Mutating an antibody Fv against a Chromatium okenii thioredoxin family protein

The target was a thioredoxin family protein from Chromatium okenii, possibly a single domain of it: MKNVKILGTGCRNCQTTRNLVEEVAKAKGVIIELEKVEKIEDIMRYRILATPGVVIDGVVVHSGGIPERGTVERWFE

The starting Fv, numbered sequentially along each chain, was: VH: QVQLQQPGADLVRPGVSVKLSCKASGYTFSGSQMNWVKQRPGQGLEWIGMITSKIGFIRLSQKFKDKATLTVDKSSSTAYMQLSSPTSEDSAVYYCARGDKEDNLIDYWGQGTLVTVSA VL: DIVLTQSPASLTVSLGQRATISCRASKSLSFMDLSILEWYQQKPGQPPKLLIYRTSDLASGIPARFSGSGSRTDFTLTINPVEADDVATYYCQQDINNRATFGGGTKLEIK

Co-folded model of the target and the binder:
Amino acid sequence: MKNVKILGTGCRNCQTTRNLVEEVAKAKGVIIELEKVEKIEDIMRYRILATPGVVIDGVVVHSGGIPERGTVERWFE
Amino acid sequence: QVQLQQPGADLVRPGVSVKLSCKASGYTFSGSQMNWVKQRPGQGLEWIGMITSKIGFIRLSQKFKDKATLTVDKSSSTAYMQLSSPTSEDSAVYYCARGDKEDNLIDYWGQGTLVTVSA
Amino acid sequence: DIVLTQSPASLTVSLGQRATISCRASKSLSFMDLSILEWYQQKPGQPPKLLIYRTSDLASGIPARFSGSGSRTDFTLTINPVEADDVATYYCQQDINNRATFGGGTKLEIK
């Protein structure tokens, strides 16, 4: 089971990114534990320069804009 | 208390791959990341890359993308770095260093392994 | 990669004086007007030791005579007053998007 964090202050791009990650994980049969990180001081711990951020098991795999689906698919295989 | 145990030295023949170990204790290995850092004698620190202990996710510096291979063995709480095709330029001290799970803040370092690639 | 350029390469100060070490990043390290940079101390024959994280926060056990400041691309480590135990090489480090880089180092000596 992968821990996935969506970093962002609740913006529309952040919500879209969350939905894409959930959809792809489901399509790939990967069980994830998804968490939203919305407080600025908590987001800063992940060392990104733009939101939305995506963190998988402590690694920043994406920052800034909505990731492409192909990119998201590679996070889970 | 957190400890990262590395062998003190390793003598390596040119072109023969070497695998360096870093045994962790005193914390939950799967809840952290392991960084590797190179330091040539009298030189500065170069980040090689990192690996997550839980799922083995790897991030490598571009300079080391074709030189270093990072692995973990969760059952022994040990991280490994393999150097491929070593040359004299690979002679250095290699540190492992723990990164915090949440922000990869590097807070604990091993004592380092001195790798010497014989001419 | 984000390049960190430290200056000076070496610095000699008297005991009790102030030492100032600069680190310049090739790209802004700011997020929402907050910038994140780390400082490490390395004494001869030892691994590096964390001094400062998040630009200005002291790591556990580090005396208050160490301080960090800066934003965006320009960061400073200040040691005031300098003590004999501070003879070491100092490195700045950033870790944006889990791609760490270190500065080239600044060697501090006491005259």

All structures and binding effects here were computed, not measured, and may be mistaken.

The first candidate carried light-chain R54→K in CDR-L2, where the arginine sat near another positive charge, target R45. The predicted effect on binding was neutral, and the starting Fv remained the working design. The lysine made no lasting contact, while heavy-chain D103 gained a backbone hydrogen bond to target R47. Any repulsion between the arginines had probably cost little.

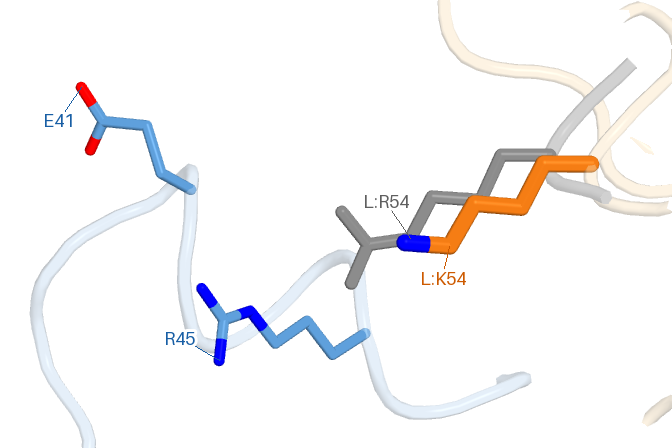
Light-chain R54→K near target E41 and R45, with the old side chain gray, the new one orange and target residues blue. Dashes in these pictures mark polar contacts in a single prediction; the text follows the consensus of the predictions, so the two can differ.

Next came heavy-chain S32→A and D103→T. S32, in CDR-H1, had no stable contact, and D103, in CDR-H3, lay against target R45. Predicted affinity turned out essentially unchanged, so neither mutation was kept. A32 stayed off the target, T103 made a backbone hydrogen bond to target R47, and light-chain D95 formed a salt bridge with that arginine. These gains may simply have balanced the lost contact with R45.

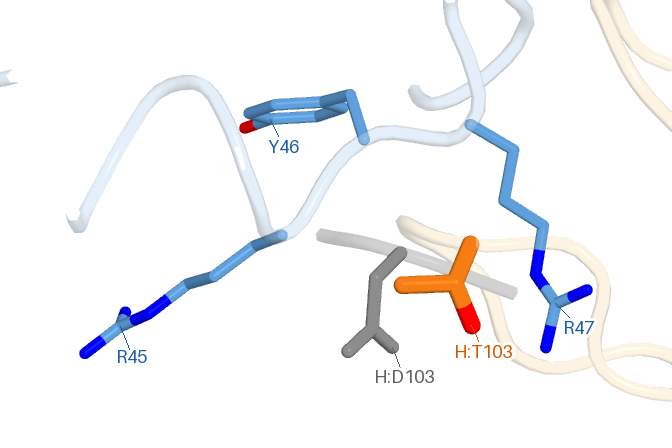
Heavy-chain D103→T beside target R45, Y46 and R47.

Light-chain L34→T and I36→F changed CDR-L1, where both original residues rested on M44 in a target helix and I36 also met target R47. With this pair, the model had the Fv binding better, and both mutations entered the working design. T34 still touched M44, F36 lay against R47, and light-chain F31 reached target I48. Light-chain R54 no longer sat near target R45, and light-chain I96 lost contact with R47. An aromatic ring can pair well with arginine's flat, charged end, but neither mutation was tested alone here.

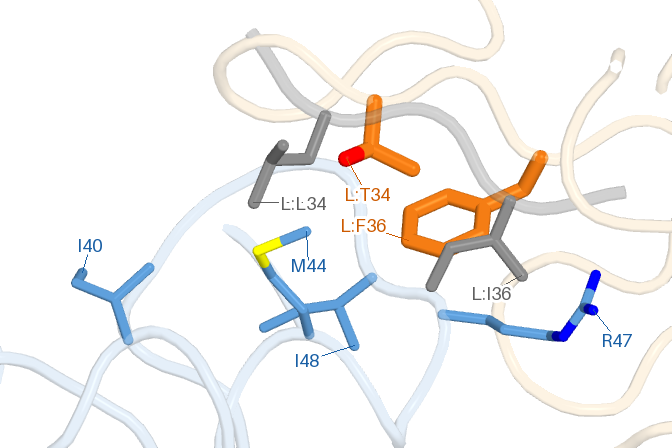
Light-chain I36→F and L34→T with target I40, M44, R47 and I48.

Another candidate combined light-chain F36→L and N98→D. F36 had contacted target R47, while N98, in CDR-L3, touched target V59 and hydrogen-bonded to the backbone of target V60. With these mutations, predicted binding weakened sharply, and both were dropped. The complex could not be modelled reliably, leaving no new contacts to interpret. One possibility was that aspartate, which lacks asparagine's side-chain NH donor, suited the target backbone poorly.

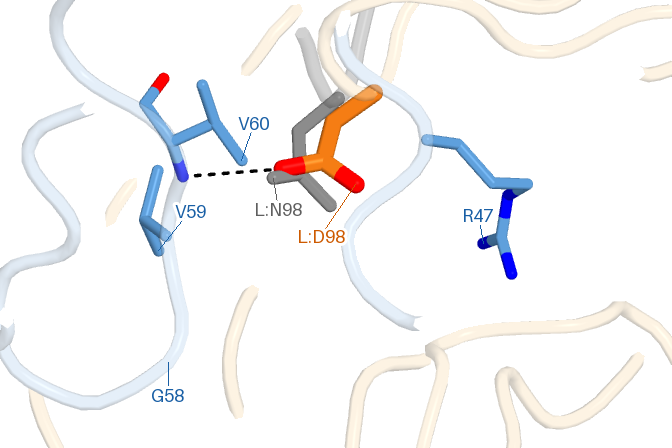
Light-chain N98→D with target R47, G58, V59 and V60.

Heavy-chain F57→Y added a hydroxyl to a CDR-H2 ring lying across target strand residues V59 and V61. When it was introduced into the working design, computed binding held steady, and phenylalanine stayed. Tyrosine covered the same two valines, suggesting that the ring did the work in this setting.

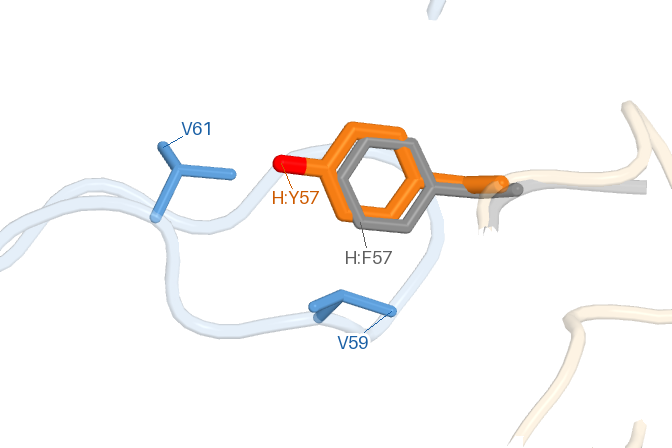
Heavy-chain F57→Y beside target V59 and V61.

Heavy-chain S30→T altered a CDR-H1 residue with no persistent target contact. It seemed to leave predicted affinity where it was and was not retained. Threonine made no steady contact either, so its extra methyl presumably had nothing to act on.

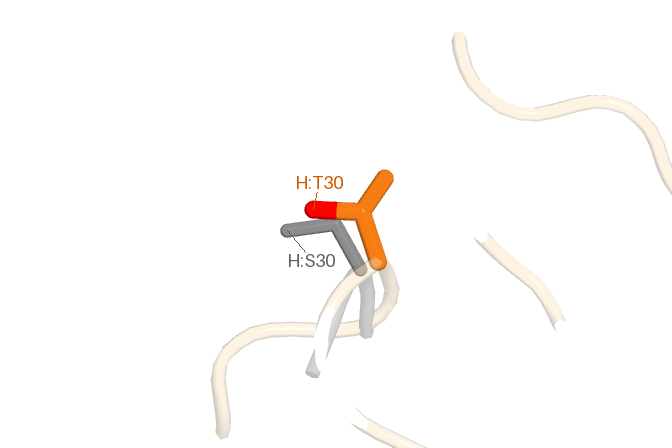
Heavy-chain S30→T, with no target residue near enough to draw.

Heavy-chain K101→L arrived together with light-chain M32→F and T34→Y. K101 had no regular partner, M32 only grazed target I40, and T34 rested on target M44. The effect on modelled binding was positive, and all three were carried forward. F32 settled against I40, Y34 covered I40 and M44, and L101 just brushed target G58. Light-chain R54 gained contact with M44. Around target R47, heavy-chain N104 added a backbone hydrogen bond and light-chain I96 regained contact, while light-chain E38 lost its salt bridge. Fuller coverage of the hydrophobic helix face was a plausible reason, though the mutations' shares could not be separated.

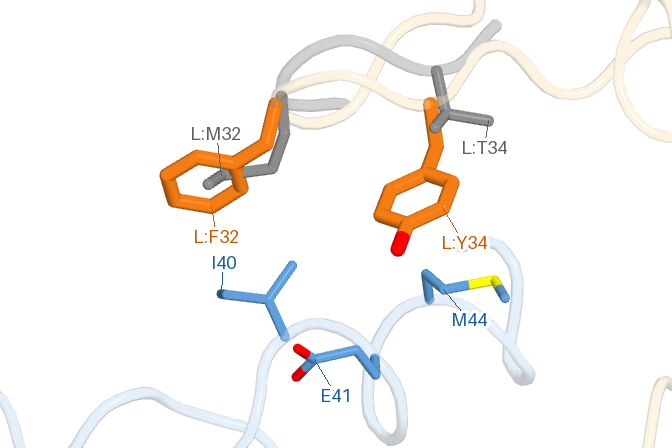
Light-chain T34→Y and M32→F with target I40, E41 and M44.

Light-chain D95→L replaced a CDR-L3 aspartate that lay against target R47 and formed a salt bridge with it. Predicted affinity turned out higher, and leucine joined the working design. L95 still lay against R47 and made a backbone hydrogen bond to it, while light-chain E38 recovered its salt bridge. Heavy-chain N104 and light-chain I96 lost their R47 contacts, and light-chain N98 came off target V59. Perhaps one acidic partner was enough for this arginine, with leucine better suited to its hydrocarbon stem.

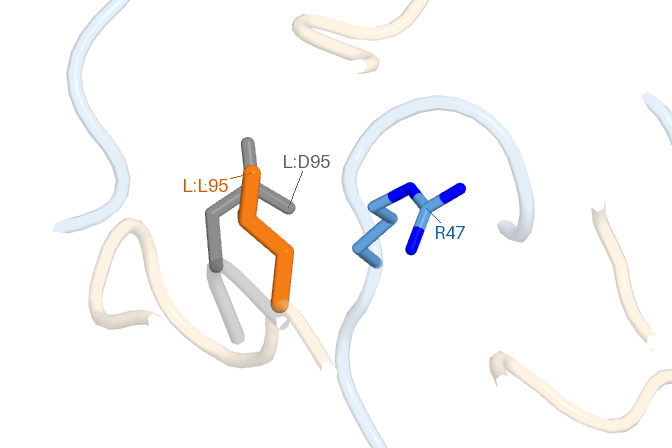
Light-chain D95→L beside target R47.

In CDR-H2, heavy-chain T52→A was paired with S53→P. T52 had only skimmed target V59, and S53 had no stable contact. This variant was predicted to bind better, and both mutations were kept. A52 fitted against V59, while P53 stayed off the target. Nearby, heavy-chain K54 reached target D57, heavy-chain I55 met target I56, and heavy-chain R59 hydrogen-bonded to the backbone of target V61. A smaller side chain and a stiffening proline may together have seated the loop more closely.

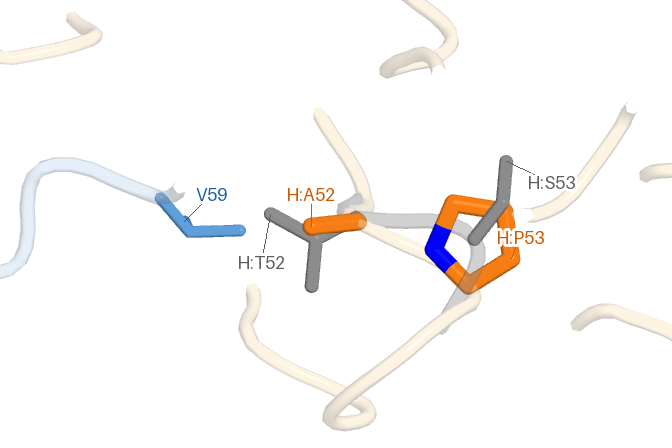
Heavy-chain T52→A and S53→P near target V59, with the old binder overlaid on the new pose.

Heavy-chain F57→Y was then tried in this altered loop, where phenylalanine still covered target V59 and V61. With tyrosine, predicted binding weakened, so it was discarded. The ring kept both valines and heavy-chain D103 gained a backbone hydrogen bond to target R47, but heavy-chain I55 lost target I56 and heavy-chain R59 lost its bond to V61. Since the same mutation had been neutral earlier, the reseated loop may have had less room for a hydroxyl.

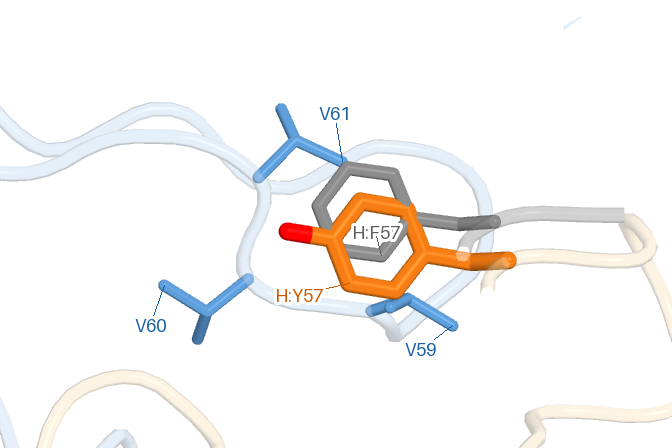
Heavy-chain F57→Y with target V59, V60 and V61.

Light-chain S28→Y and N98→Y followed. S28 had glancing contact with target L49, and N98 hydrogen-bonded to the backbone of target V60. When they were introduced, computed binding declined steeply, and neither was kept. Y28 remained marginal, while Y98 lay on target V59 and V60 and bonded to the backbone of target G58 instead. Heavy-chain R59 lost its bond to target V61. The bulky ring at 98 may have disturbed hydrogen bonding along the strand, although Y28 could also have contributed.

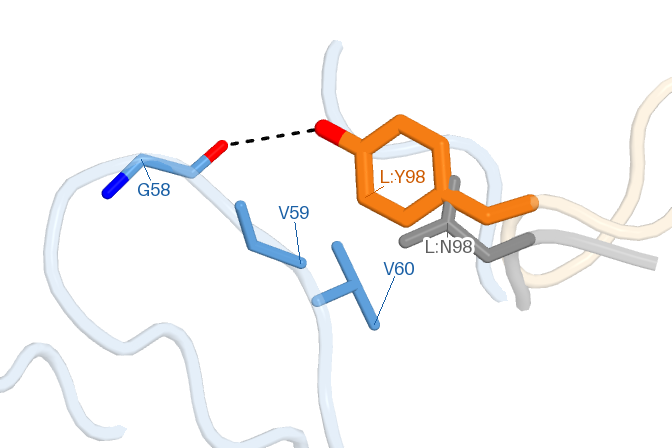
Light-chain N98→Y with target G58, V59 and V60.

Light-chain F36→I restored the starting residue where the ring now touched target M44, R47 and L49. The reversion appeared to leave predicted affinity about where it was, and F36 stayed. Isoleucine kept M44 and R47, while heavy-chain L101 reached target V59 and light-chain Y34 reached target E41. A sizeable aliphatic side chain apparently served as well as a ring by this stage.

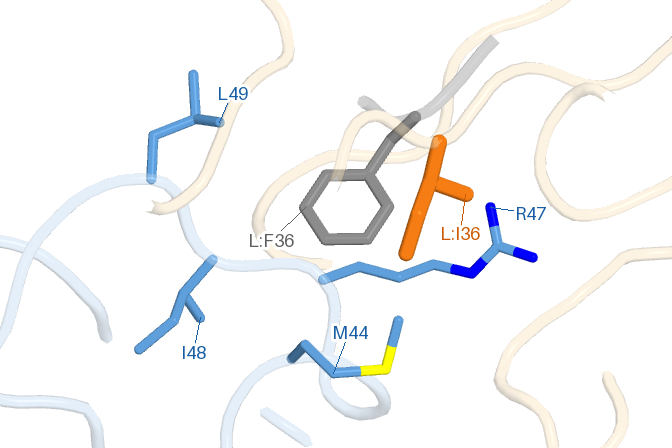
Light-chain F36→I with target M44, R47, I48 and L49.

Heavy-chain A52→I enlarged the residue nestled against target V59. The predicted effect was strongly negative, and alanine was retained. Isoleucine only grazed target G58 and V59, and heavy-chain K54, I55 and F57 lost their contacts with target D57, I56 and V61, respectively. The branched side chain probably propped the loop away, consistent with the weak contact that threonine, also branched, had made there.

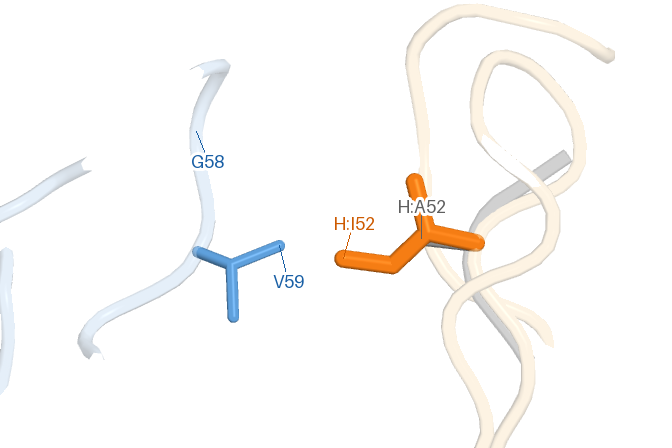
Heavy-chain A52→I near target G58 and V59, with the old binder overlaid on the new pose.

Heavy-chain Q33→F came with light-chain F36→A. Q33 had lightly touched target V59, while F36 spanned target M44, R47 and L49. In the model, this candidate bound far worse, and it was set aside. F33 rested on V59, but A36 scarcely reached R47, and light-chain N97 lost its hydrogen bond to target S63. Lost bulk at 36 was a likely cause, though the added heavy-chain ring could not be ruled out.

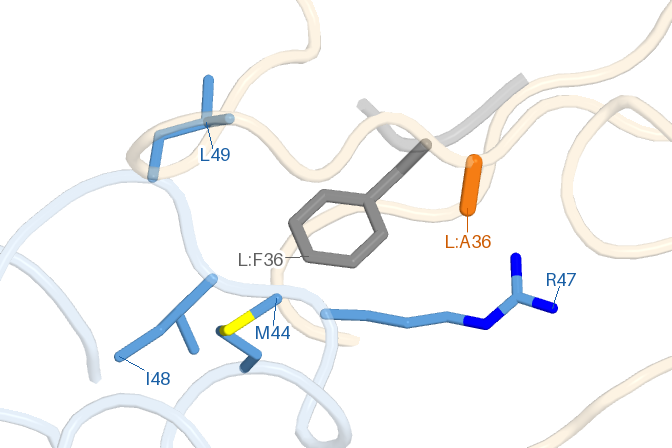
Light-chain F36→A with target M44, R47, I48 and L49.

Another candidate carried light-chain F31→G, E38→D and R54→K. F31 had contacted target I40, I43, M44, L49 and T51, E38 formed a salt bridge with target R47, and R54 brushed M44 and R47. With all three, predicted binding held steady, and the working design stayed unchanged. G31 kept only faint contact with M44 and L49, D38 preserved the salt bridge, and K54 skimmed R47. Light-chain F32 gained M44 and heavy-chain L101 gained target V59, while light-chain Y34 lost I40. The contacts did not readily explain why losing the ring cost so little, though glycine may have let the loop adjust.

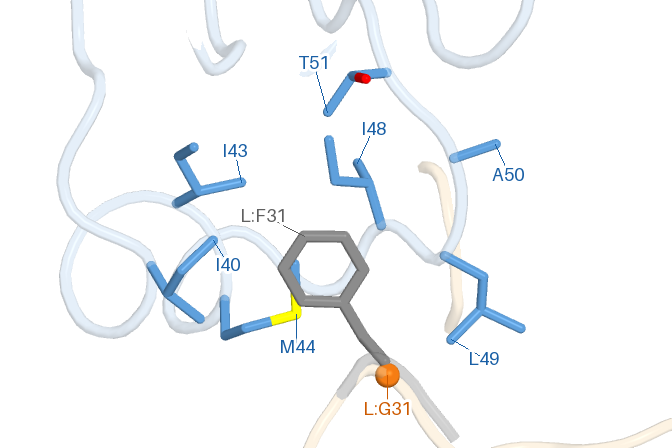
Light-chain F31→G with target I40, I43, M44, L49, T51 and their neighbours.

Heavy-chain I55→Q was combined with light-chain R54→E. I55 had lain across target I56, D57 and V59, whereas R54 only just reached target M44 and R47. When the pair was introduced, modelled binding declined greatly, and both were dropped. Q55 touched D57 and hydrogen-bonded to its backbone but gave up the hydrophobic partners, and E54 stayed peripheral. Heavy-chain A52, K54 and R59 lost their contacts with target V59, D57 and V61, respectively. These clustered losses pointed toward the polar residue at 55, without isolating it.

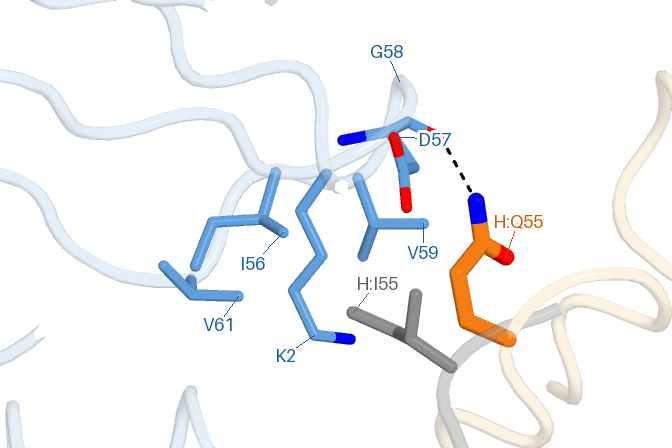
Heavy-chain I55→Q with target K2, I56, D57, G58, V59 and V61.

Light-chain F31→L, on its own, replaced the ring contacting target I40, I43, M44, L49 and T51. It left predicted affinity lower and was not kept. Leucine held only M44 and L49, and light-chain Y34 lost I40. Reduced coverage may have mattered, but size alone could not explain it, since glycine had been tolerated alongside two other mutations.

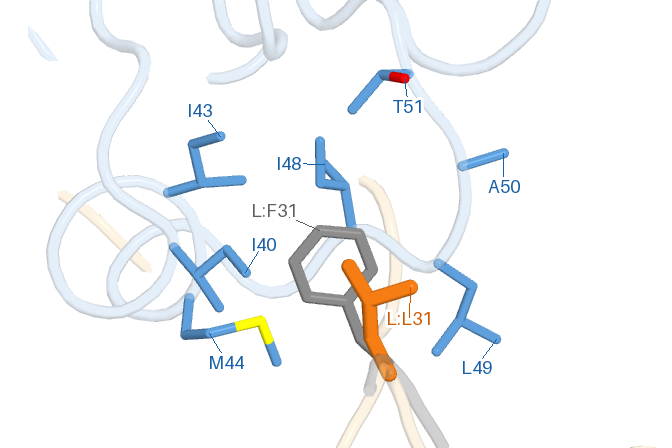
Light-chain F31→L with target I40, I43, M44, L49, T51 and their neighbours.

The best design overall carried heavy-chain T52→A, S53→P and K101→L with light-chain M32→F, L34→Y (by way of threonine), I36→F and D95→L. It had a confidently modelled interface and was predicted to bind far better than the starting Fv: VH: QVQLQQPGADLVRPGVSVKLSCKASGYTFSGSQMNWVKQRPGQGLEWIGMIAPKIGFIRLSQKFKDKATLTVDKSSSTAYMQLSSPTSEDSAVYYCARGDLEDNLIDYWGQGTLVTVSA VL: DIVLTQSPASLTVSLGQRATISCRASKSLSFFDYSFLEWYQQKPGQPPKLLIYRTSDLASGIPARFSGSGSRTDFTLTINPVEADDVATYYCQQLINNRATFGGGTKLEIK

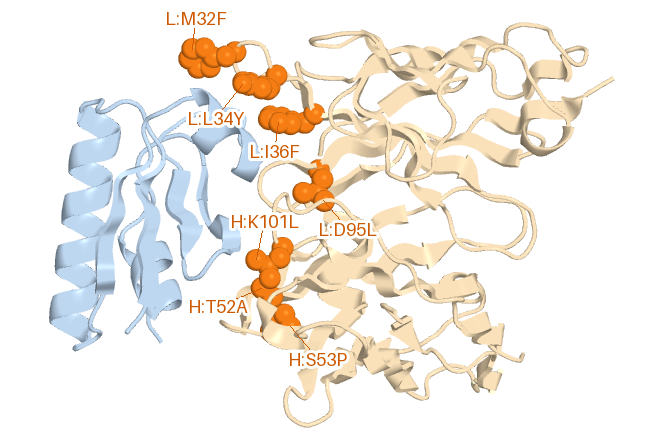
The whole final complex, with the target pale blue, the binder pale orange and side chains that differ from the start as orange spheres.

Taken together, the predictions favored hydrophobic cover over target I40, I43, M44 and L49, supplied by aromatic residues at light-chain 31, 32, 34 and 36. Isoleucine also served at 36, and phenylalanine beat leucine at 31. At target R47, they favored one acidic partner at light-chain 38, leucine at light-chain 95, and backbone hydrogen bonds from light-chain L95 and N97, the latter also bonding to target S63.

Along target residues I56 to V61, they favored a close-fitting CDR-H2, with a small heavy-chain A52 next to P53 and hydrophobic I55 and F57. Heavy-chain R59 and light-chain N98 supplied hydrogen bonds to the target backbone. The clearest things to avoid were branched bulk at heavy-chain 52 and, in the reseated loop, tyrosine at heavy-chain 57. Replacing light-chain N98, shrinking light-chain 36 to alanine and making heavy-chain 55 polar also looked risky, although each of those large predicted losses involved a second mutation.